# Antibody mutations against ATP synthase F1 subunit epsilon

The target was ATP synthase F1 subunit epsilon from Bacteroidales.

Target sequence (residues unprefixed): MKKSELQLNIISAEKKLFSGAVASVVIPGISGRFGVYPDHAPLISPLTEGDITYLENGTEKSLEVHGGIAEVNNGVVTICVI

Starting antibody Fv (heavy chain H:, light chain L:, each numbered sequentially): VH: QVQLQESGPGLVKPSETLSLTCTVSGFSFILPIFHWVRQAPGKGLEWLGVIFGEKYAFYNTPFTSRLTISVDTSKNQFSLKLSSVTAADTAVYYCARTSYPFIEHWGQGTLVTVSS VL: EIVLTQSPDFQSVTPKEKVTITCRASQSVRSSLHWYQQKPDQSPKLLIKHASKLASGIPSRFSGSGSGTDFTLTINSLEAEDAATYYCQQSKNIIWTFGQGTKLEIK

Structure prediction before any mutation:
């Protein structure tokens, strides 16, 4: 059941901006935008400026960022943003 | 009011490790982000690296083998270690903390001289 | 690595002149380009953020323009205290870089 979702956490210096289950997230990596799905291999990726987009309960949501870092591990995606 | 103060020895011998500490006072954030920048006398600014919290450090390419940036949140301290120094590492070293893709508030800087 | 090349390296200027400094990036940084002023024996001071937005407390004679690879810092009607070295800085990715600097001196 939870294999079909990721736990997404988006954190700024001052507060947690999002925490919840999502079907996918697209991240503005330094080598281009990339998508993360539940079976994604572990990675750590720096971000460029751009939008994080994520699919929560069939609804696409978006957050503009000015850089940061993303960590993917075992279905958990943590994005530290600027 | 957030304040930044660099500290460390002003003189380091060649081949040794340069160690600096930046002490931060004031408001704490849930994810502190810290930069180190240096400036050799009469030269331009050189970005050294950044650390996000205690986990994610990234270094400018020439420094990846010699530079370590670390954080001790229990002491509100952030550190720089640069190994195998030469005279070329003589510079004013600045620390900064920022939530932005730019630096609004710089430390005062501390001069480190590498000499015998 | 994104290289930032400033022009000129040095300029001797007269008060009340309009001064233009350029910064060229080796690849597009969109609007993630910022400008700093540094006076002798002082820490750098932020002037312009995001290519064109004036930082808090900065006089309106300073302005920034450009996007992509070509950027300009303009000082309208130079004042004597504007004698300083100016740096551009990019933040497109996690590795930041600075331009080599442009030094302005009063004639």
């Amino acid at each position: 059941m939870k294999k079909s979702e990721l736990q997404l956490n988006i954190i700024s210096a001052e507060k947690k901006l999002f925490s919840g289950a999502v079907a996918s997230v697209v991240i503005p990596g330094i080598s281009g935008r990339f998508g993360v799905y539940p079976d994604h291999a572990p990675l750590i990726s720096p971000l460029t400026e751009g939008d994080i987009t994520y699919l929560e309960n069939g609804t696409e949501k978006s957050l503009e960022v000015h850089g940061g870092i993303a960590e993917v591990n075992n279905g958990v995606v943590t994005i530290c943003v600027i | 009011q957030v304040q930044l103060q660099e500290s460390g020895p002003g003189l380091v011998k060649p081949s040794e490790t340069l160690s600096l500490t930046c002490t931060v006072s004031g408001f704490s954030f849930i994810l502190p982000i810290f930069h180190w920048v240096r400036q050799a006398p009469g030269k331009g600014l050189e970005w050294l690296g950044v650390i996000f919290g205690e986990k994610y450090a990234f270094y400018n390419t020439p420094f990846t083998s010699r530079l370590t940036i670390s954080v001790d949140t229990s002491k509100n301290q952030f550190s720089l270690k640069l190994s195998s120094v030469t005279a070329a590492d003589t510079a004013v070293y600045y620390c900064a903390r920022t939530s932005y893709p730019f630096i609004e508030h710089w430390g005062q800087g501390t001069l480190v001289t590498v000499s015998s | 690595e994104i290289v930032l090349t400033q022009s000129p390296d040095f300029q001797s200027v007269t008060p009340k002149e309009k001064v233009t400094i350029t910064c060229r990036a080796s690849q597009s940084v969109r609007s993630s380009l910022h400008w700093y002023q540094q006076k002798p024996d002082q820490s750098p001071k932020l002037l312009i953020k995001h290519a064109s937005k004036l930082a808090s407390g900065i006089p309106s004679r300073f302005s920034g323009s450009g996007s992509g690879t070509d950027f300009t810092l303009t000082i309208n009607s130079l004042e004597a205290e504007d004698a300083a070295t100016y740096y551009c800085q990019q933040s497109k990715n996690i590795i930041w870089t600075f331009g080599q600097g442009t030094k302005l001196e009063i004639k």

All structures and binding effects described here were predicted, not measured.

## H:Ile30 to valine, L:Lys92 to leucine

The first mutant had valine in place of H:Ile30 and leucine in place of L:Lys92: predicted binding held. Valine kept the backbone hydrogen bond to Ala13 but lost Ile11. Where lysine had only grazed the target, leucine made backbone hydrogen bonds to Thr48 and Glu49. Losses elsewhere, including the L:Arg30 salt bridge to Glu49, may have offset these. The starting design remained the parent.

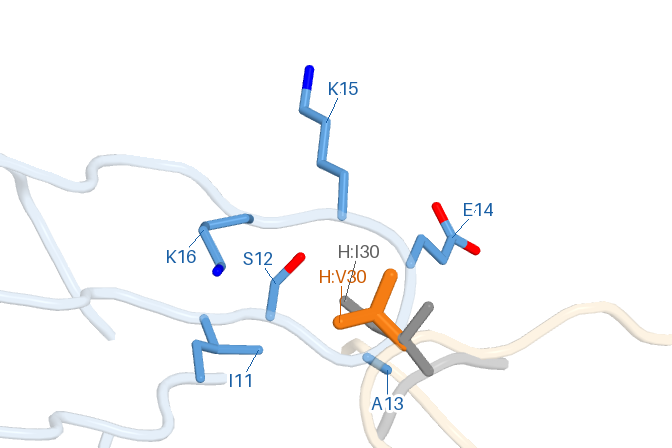
Valine (orange) in place of H:Ile30 (gray), beside target residues Ile11 to Lys16 (blue). Here and below, any dashes link polar atoms that lie close in one sampled model; only those that persist from model to model count as bonds in the text.

## H:Ile30 to methionine, L:Ser31 to histidine

Methionine in place of H:Ile30 was tried with histidine in place of L:Ser31; modelled binding stayed steady. Methionine, also hydrophobic, covered Ile11, Glu14 and Lys15 as isoleucine had. Histidine found no stable partner, but serine had only brushed Glu49. Neither was kept.

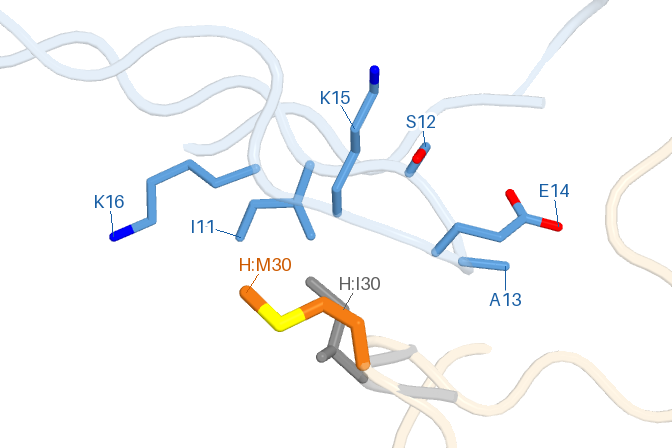
Methionine in place of H:Ile30, beside target Ile11 to Lys16.

## H:Ser99 to threonine, L:Lys92 to tyrosine

Threonine in place of H:Ser99 and tyrosine in place of L:Lys92 were predicted to make a far tighter binder, which became the parent. Both old residues had made only marginal contact. In CDR-H3, threonine, a methyl group larger, packed against Ala13 and Glu14. In CDR-L3, tyrosine lay against Thr48 and Glu49 and bonded to the Glu49 backbone, while L:Ile94 gained a backbone hydrogen bond to Leu47. Closer pairing with this target strand plausibly helped, though neither mutation was tested alone.

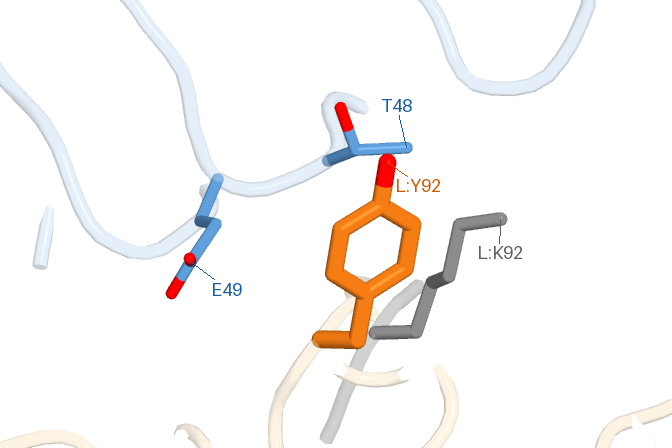
Tyrosine in place of L:Lys92, beside target Thr48 and Glu49.

## H:Lys55 to glutamine, H:Tyr56 to threonine

This mutant had glutamine in place of H:Lys55 and threonine in place of H:Tyr56: predicted binding worsened greatly. In the parent's CDR-H2, lysine formed a salt bridge with Glu71, while tyrosine hydrogen-bonded to it and covered Ile69 and Cys80. The mutant could not be placed reliably, so its contacts were unknown. Removing both charge and ring probably cost an anchor.

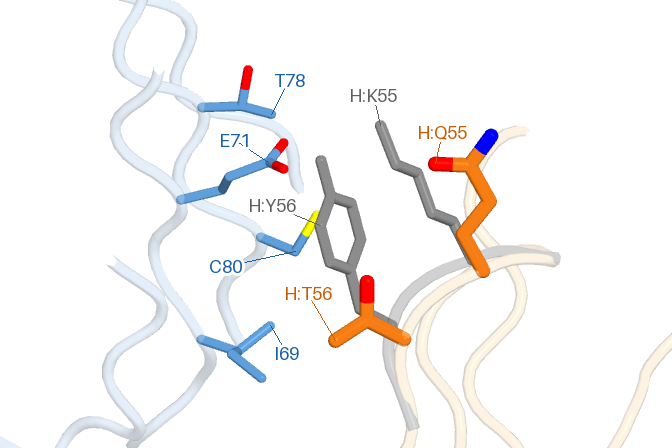
Glutamine in place of H:Lys55 and threonine in place of H:Tyr56, overlaid on the parent's pose beside target Ile69, Glu71, Thr78 and Cys80.

## H:Phe29 to asparagine, H:Ile33 to valine

Asparagine in place of H:Phe29 and valine in place of H:Ile33 were predicted to make a looser binder. Asparagine hydrogen-bonded to the Ala13 backbone but gave up the ring's contact with Glu14, and the shorter valine lost Ala13. The L:Arg30 salt bridge also disappeared. Thinner packing around this target loop may have outweighed the new bond.

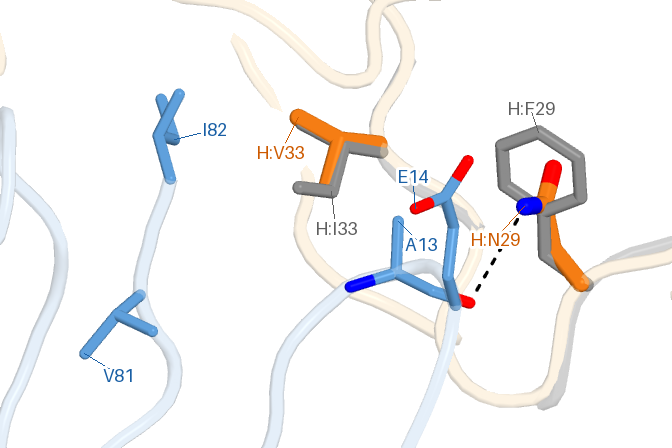
Asparagine in place of H:Phe29 and valine in place of H:Ile33, with target Ala13, Glu14, Val81 and Ile82.

## H:Tyr100 to lysine, L:Ile95 to phenylalanine

Next came lysine in place of H:Tyr100 and phenylalanine in place of L:Ile95: predicted binding improved, and both were carried forward. Lysine, like tyrosine, only skimmed Ile82. Where isoleucine had lacked a stable contact, phenylalanine reached the target's Ile30 and Pro46, a nonpolar patch that plausibly suited the larger ring.

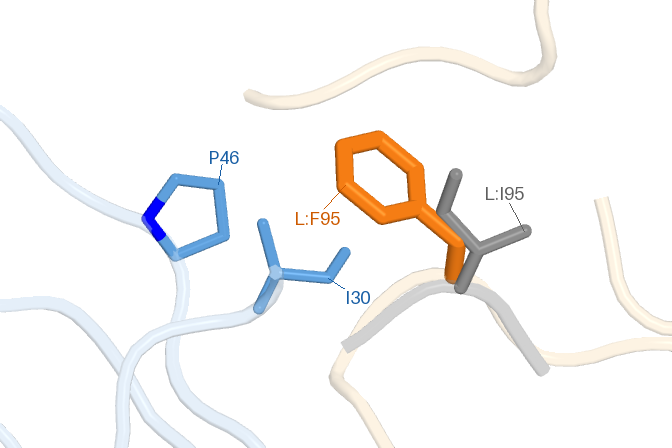
Phenylalanine in place of L:Ile95, beside target Ile30 and Pro46.

## L:Ser91 to arginine, L:Asn93 to glutamine

Arginine in place of L:Ser91 was tried with glutamine in place of L:Asn93; modelled binding dropped sharply. Serine had brushed His66, whereas arginine reached Ile82. Glutamine lost asparagine's packing against target Ile30 and Thr48, and neighbouring L:Ile94 and L:Phe95 lost contacts too. The longer side chains seemed to unseat CDR-L3.

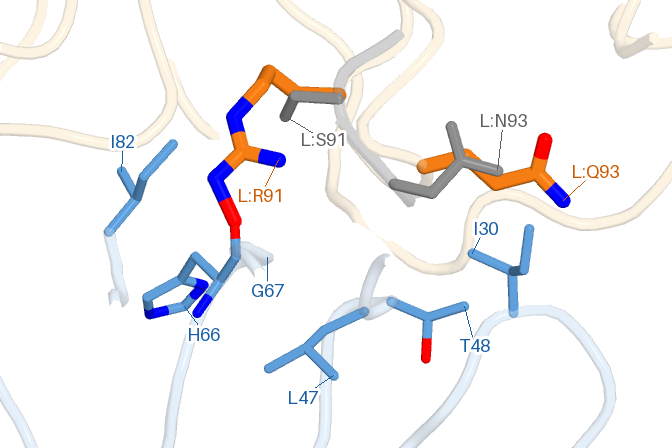
Arginine in place of L:Ser91 and glutamine in place of L:Asn93, with target Ile30, Thr48, His66 and Ile82.

## H:Phe29 to tyrosine, H:Phe58 to leucine

Tyrosine in place of H:Phe29 and leucine in place of H:Phe58 were predicted to make a tighter binder, the new parent. Each kept its predecessor's partners: Ala13 and Glu14 for tyrosine, Pro46 and Ile69 for leucine. H:Ile33 packing on Ala13 and the L:Ile94 bond to Leu47, both absent in the previous parent, returned, suggesting a subtly better fit overall.

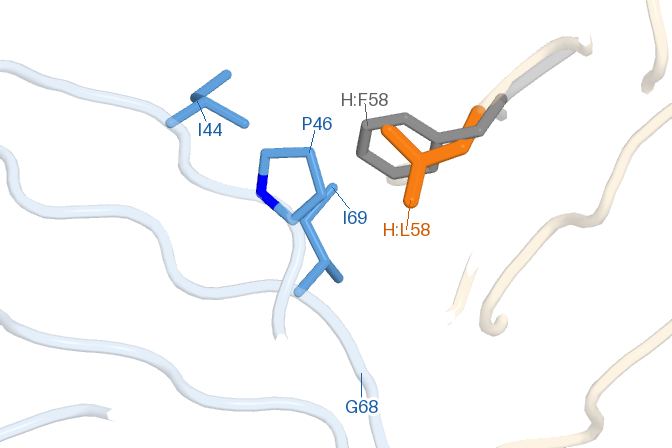
Leucine in place of H:Phe58, beside target Ile44, Pro46, Gly68 and Ile69.

## H:Thr99 to valine, L:Tyr92 to glutamine

This mutant had valine in place of H:Thr99 and glutamine in place of L:Tyr92: predicted binding held, and the parent stayed. Valine, similar in shape to threonine, touched Glu14 instead of Ala13. Glutamine kept the Thr48 packing and the Glu49 backbone bond, so the ring appeared dispensable.

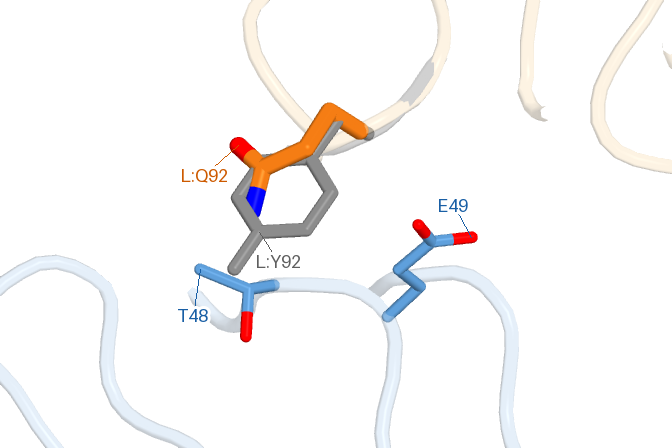
Glutamine in place of L:Tyr92, beside target Thr48 and Glu49.

## H:Tyr29 to arginine, L:Tyr92 to aspartate

Arginine in place of H:Tyr29 was tried with aspartate in place of L:Tyr92; modelled binding stayed level, and neither was kept. Arginine left Ala13 and Glu14, and aspartate retained only the Glu49 backbone bond. The CDR-H1 backbone bonds to Ala13 and the L:Arg30 salt bridge vanished, though L:Arg30 and L:Ser32 now packed against Glu49. The contacts did not explain this tolerance.

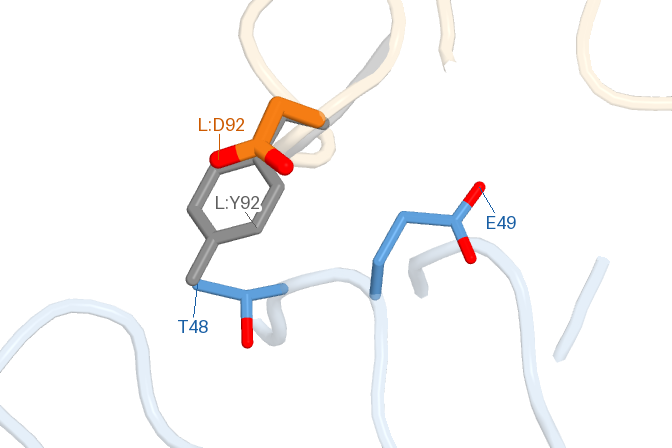
Aspartate in place of L:Tyr92, beside target Thr48 and Glu49.

## H:Ile30 to tryptophan, H:Pro101 to arginine

Tryptophan in place of H:Ile30 and arginine in place of H:Pro101 were predicted to make a far looser binder. Tryptophan kept isoleucine's contacts and added Lys16. Proline had rested on His66 and Ile82; arginine hydrogen-bonded to His66 but lost Ile82. Added bulk, or the loss of proline's rigidity, may have been responsible.

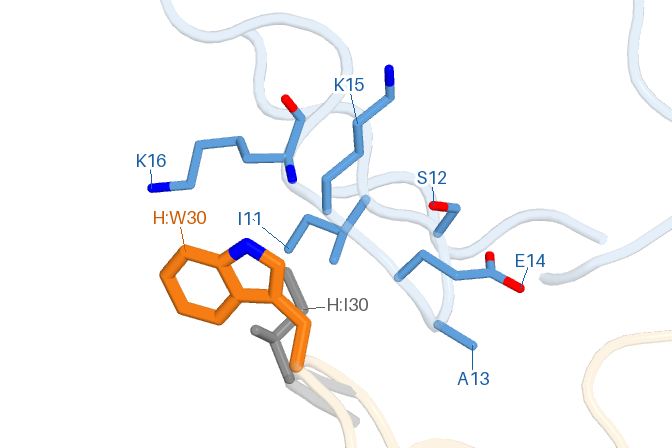
Tryptophan in place of H:Ile30, beside target Ile11 to Lys16.

## H:Phe52 to histidine, L:Ile94 to valine

Next came histidine in place of H:Phe52 and valine in place of L:Ile94: predicted binding worsened. Phenylalanine had spanned Gly68, Ile69, Cys80 and Ile82, but the smaller, more polar histidine held only Ile69 and Cys80. Valine preserved isoleucine's contacts, so poorer coverage of this hydrophobic surface was a plausible, unproven cause.

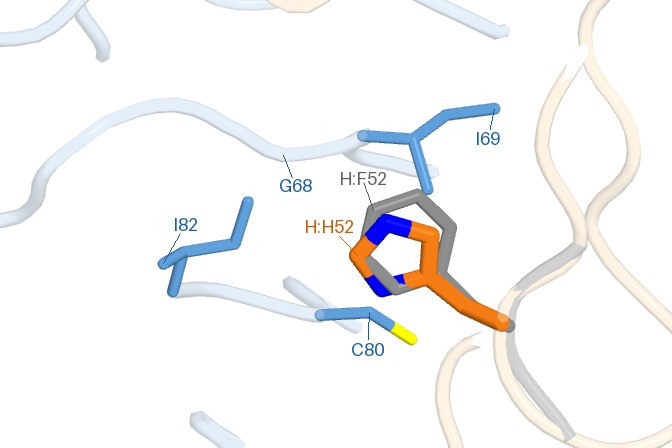
Histidine in place of H:Phe52, beside target Gly68, Ile69, Cys80 and Ile82.

## H:Tyr29 to phenylalanine, H:Ile30 to valine

Phenylalanine in place of H:Tyr29 was tried with valine in place of H:Ile30; modelled binding held steady, leaving the parent in place. Both preserved their contacts across Ala13 to Lys15, suggesting that the lost hydroxyl and methyl groups mattered little.

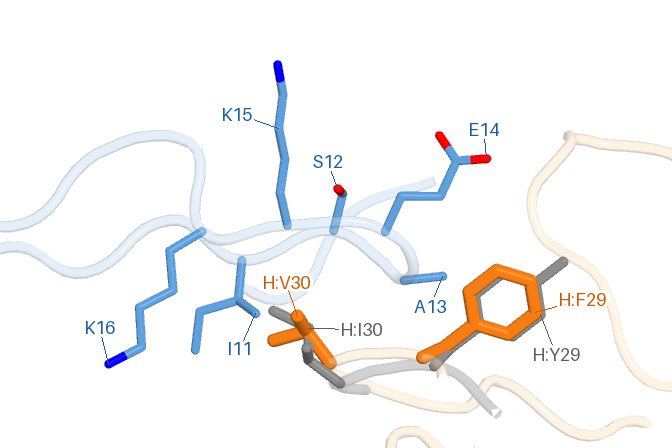
Phenylalanine in place of H:Tyr29 and valine in place of H:Ile30, beside target Ile11 to Lys16.

## H:Tyr29 to phenylalanine, L:Phe95 to leucine

Phenylalanine in place of H:Tyr29 and leucine in place of L:Phe95 were predicted to make the binder neither tighter nor looser, and were not kept. The heavy-chain ring still covered Ala13 and Glu14. Leucine lost target Ile30 and Pro46, which cautioned against crediting the earlier gain to L:Phe95 alone.

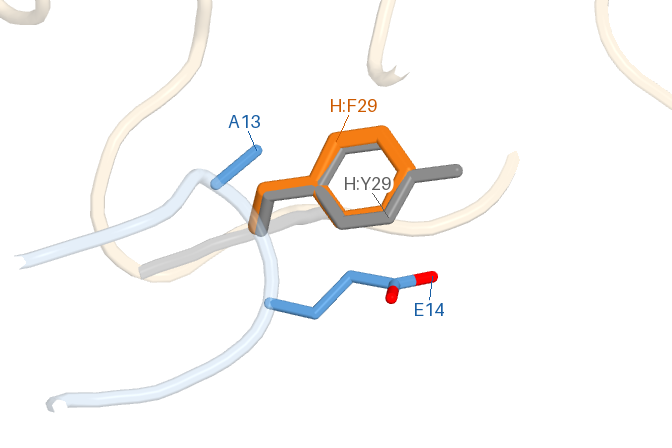
Phenylalanine in place of H:Tyr29, beside target Ala13 and Glu14.

## H:Ile30 to tyrosine, H:Leu58 to phenylalanine

This mutant had tyrosine in place of H:Ile30 and phenylalanine in place of H:Leu58: predicted binding worsened. Tyrosine added Ile11 and Lys16, but neighbouring H:Tyr29 lost Ala13 and Glu14, perhaps through crowding. Phenylalanine touched Pro46 and Ile69 as leucine had, yet it reversed part of a favorable pair and may also have contributed.

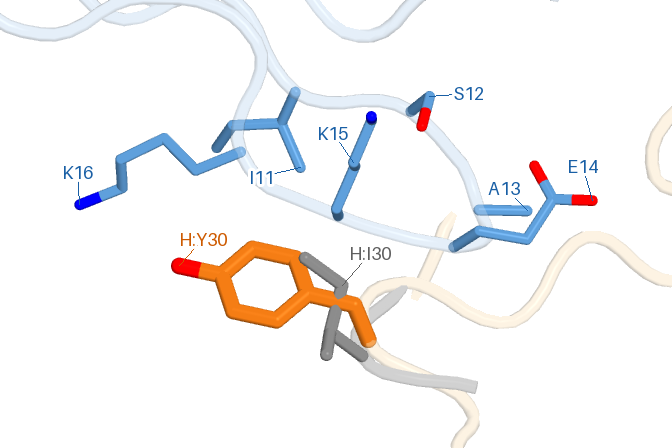
Tyrosine in place of H:Ile30, beside target Ile11 to Lys16.

## The resulting design and what the target wanted

The best design carried H:Tyr29, H:Leu58, H:Thr99, H:Lys100, L:Tyr92 and L:Phe95. It was predicted to bind far better than the start, with a confidently modelled interface.

Final sequence: VH: QVQLQESGPGLVKPSETLSLTCTVSGFSYILPIFHWVRQAPGKGLEWLGVIFGEKYALYNTPFTSRLTISVDTSKNQFSLKLSSVTAADTAVYYCARTTKPFIEHWGQGTLVTVSS VL: EIVLTQSPDFQSVTPKEKVTITCRASQSVRSSLHWYQQKPDQSPKLLIKHASKLASGIPSRFSGSGSGTDFTLTINSLEAEDAATYYCQQSYNIFWTFGQGTKLEIK

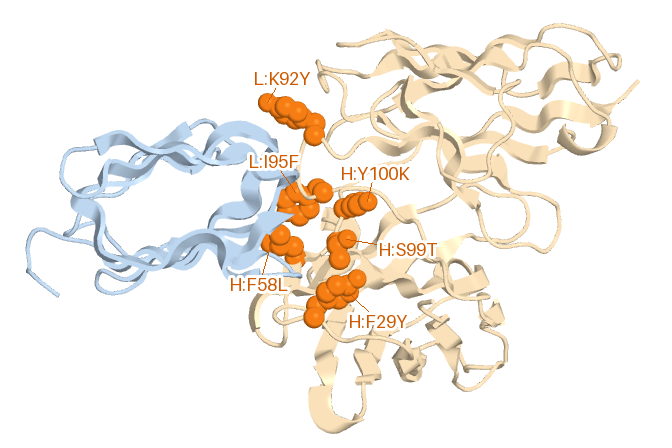
The final complex, with the target pale blue, the binder pale orange and the mutated side chains as orange spheres.

Because mutations came in pairs, preferences at single positions remained inferences. In the heavy chain, the predictions favored a nonpolar ring at H:52 over Ile69, Cys80 and Ile82, a positive charge at H:55 with a hydrogen-bonding aromatic at H:56 facing Glu71, and compact proline at H:101. Leucine suited H:58, and threonine or valine suited H:99. Around Ala13, they favored a medium-sized hydrophobic residue at H:30, isoleucine at H:33 and a ring at H:29, although arginine was tolerated there.

In the light chain, they favored CDR-L3 backbone pairing with Leu47 and Glu49, with small polar residues at L:91 and L:93 and considerable freedom at L:92 and L:95. They argued against large aromatics at H:30, arginine at H:101 or L:91, and trimming the side chains facing Glu71.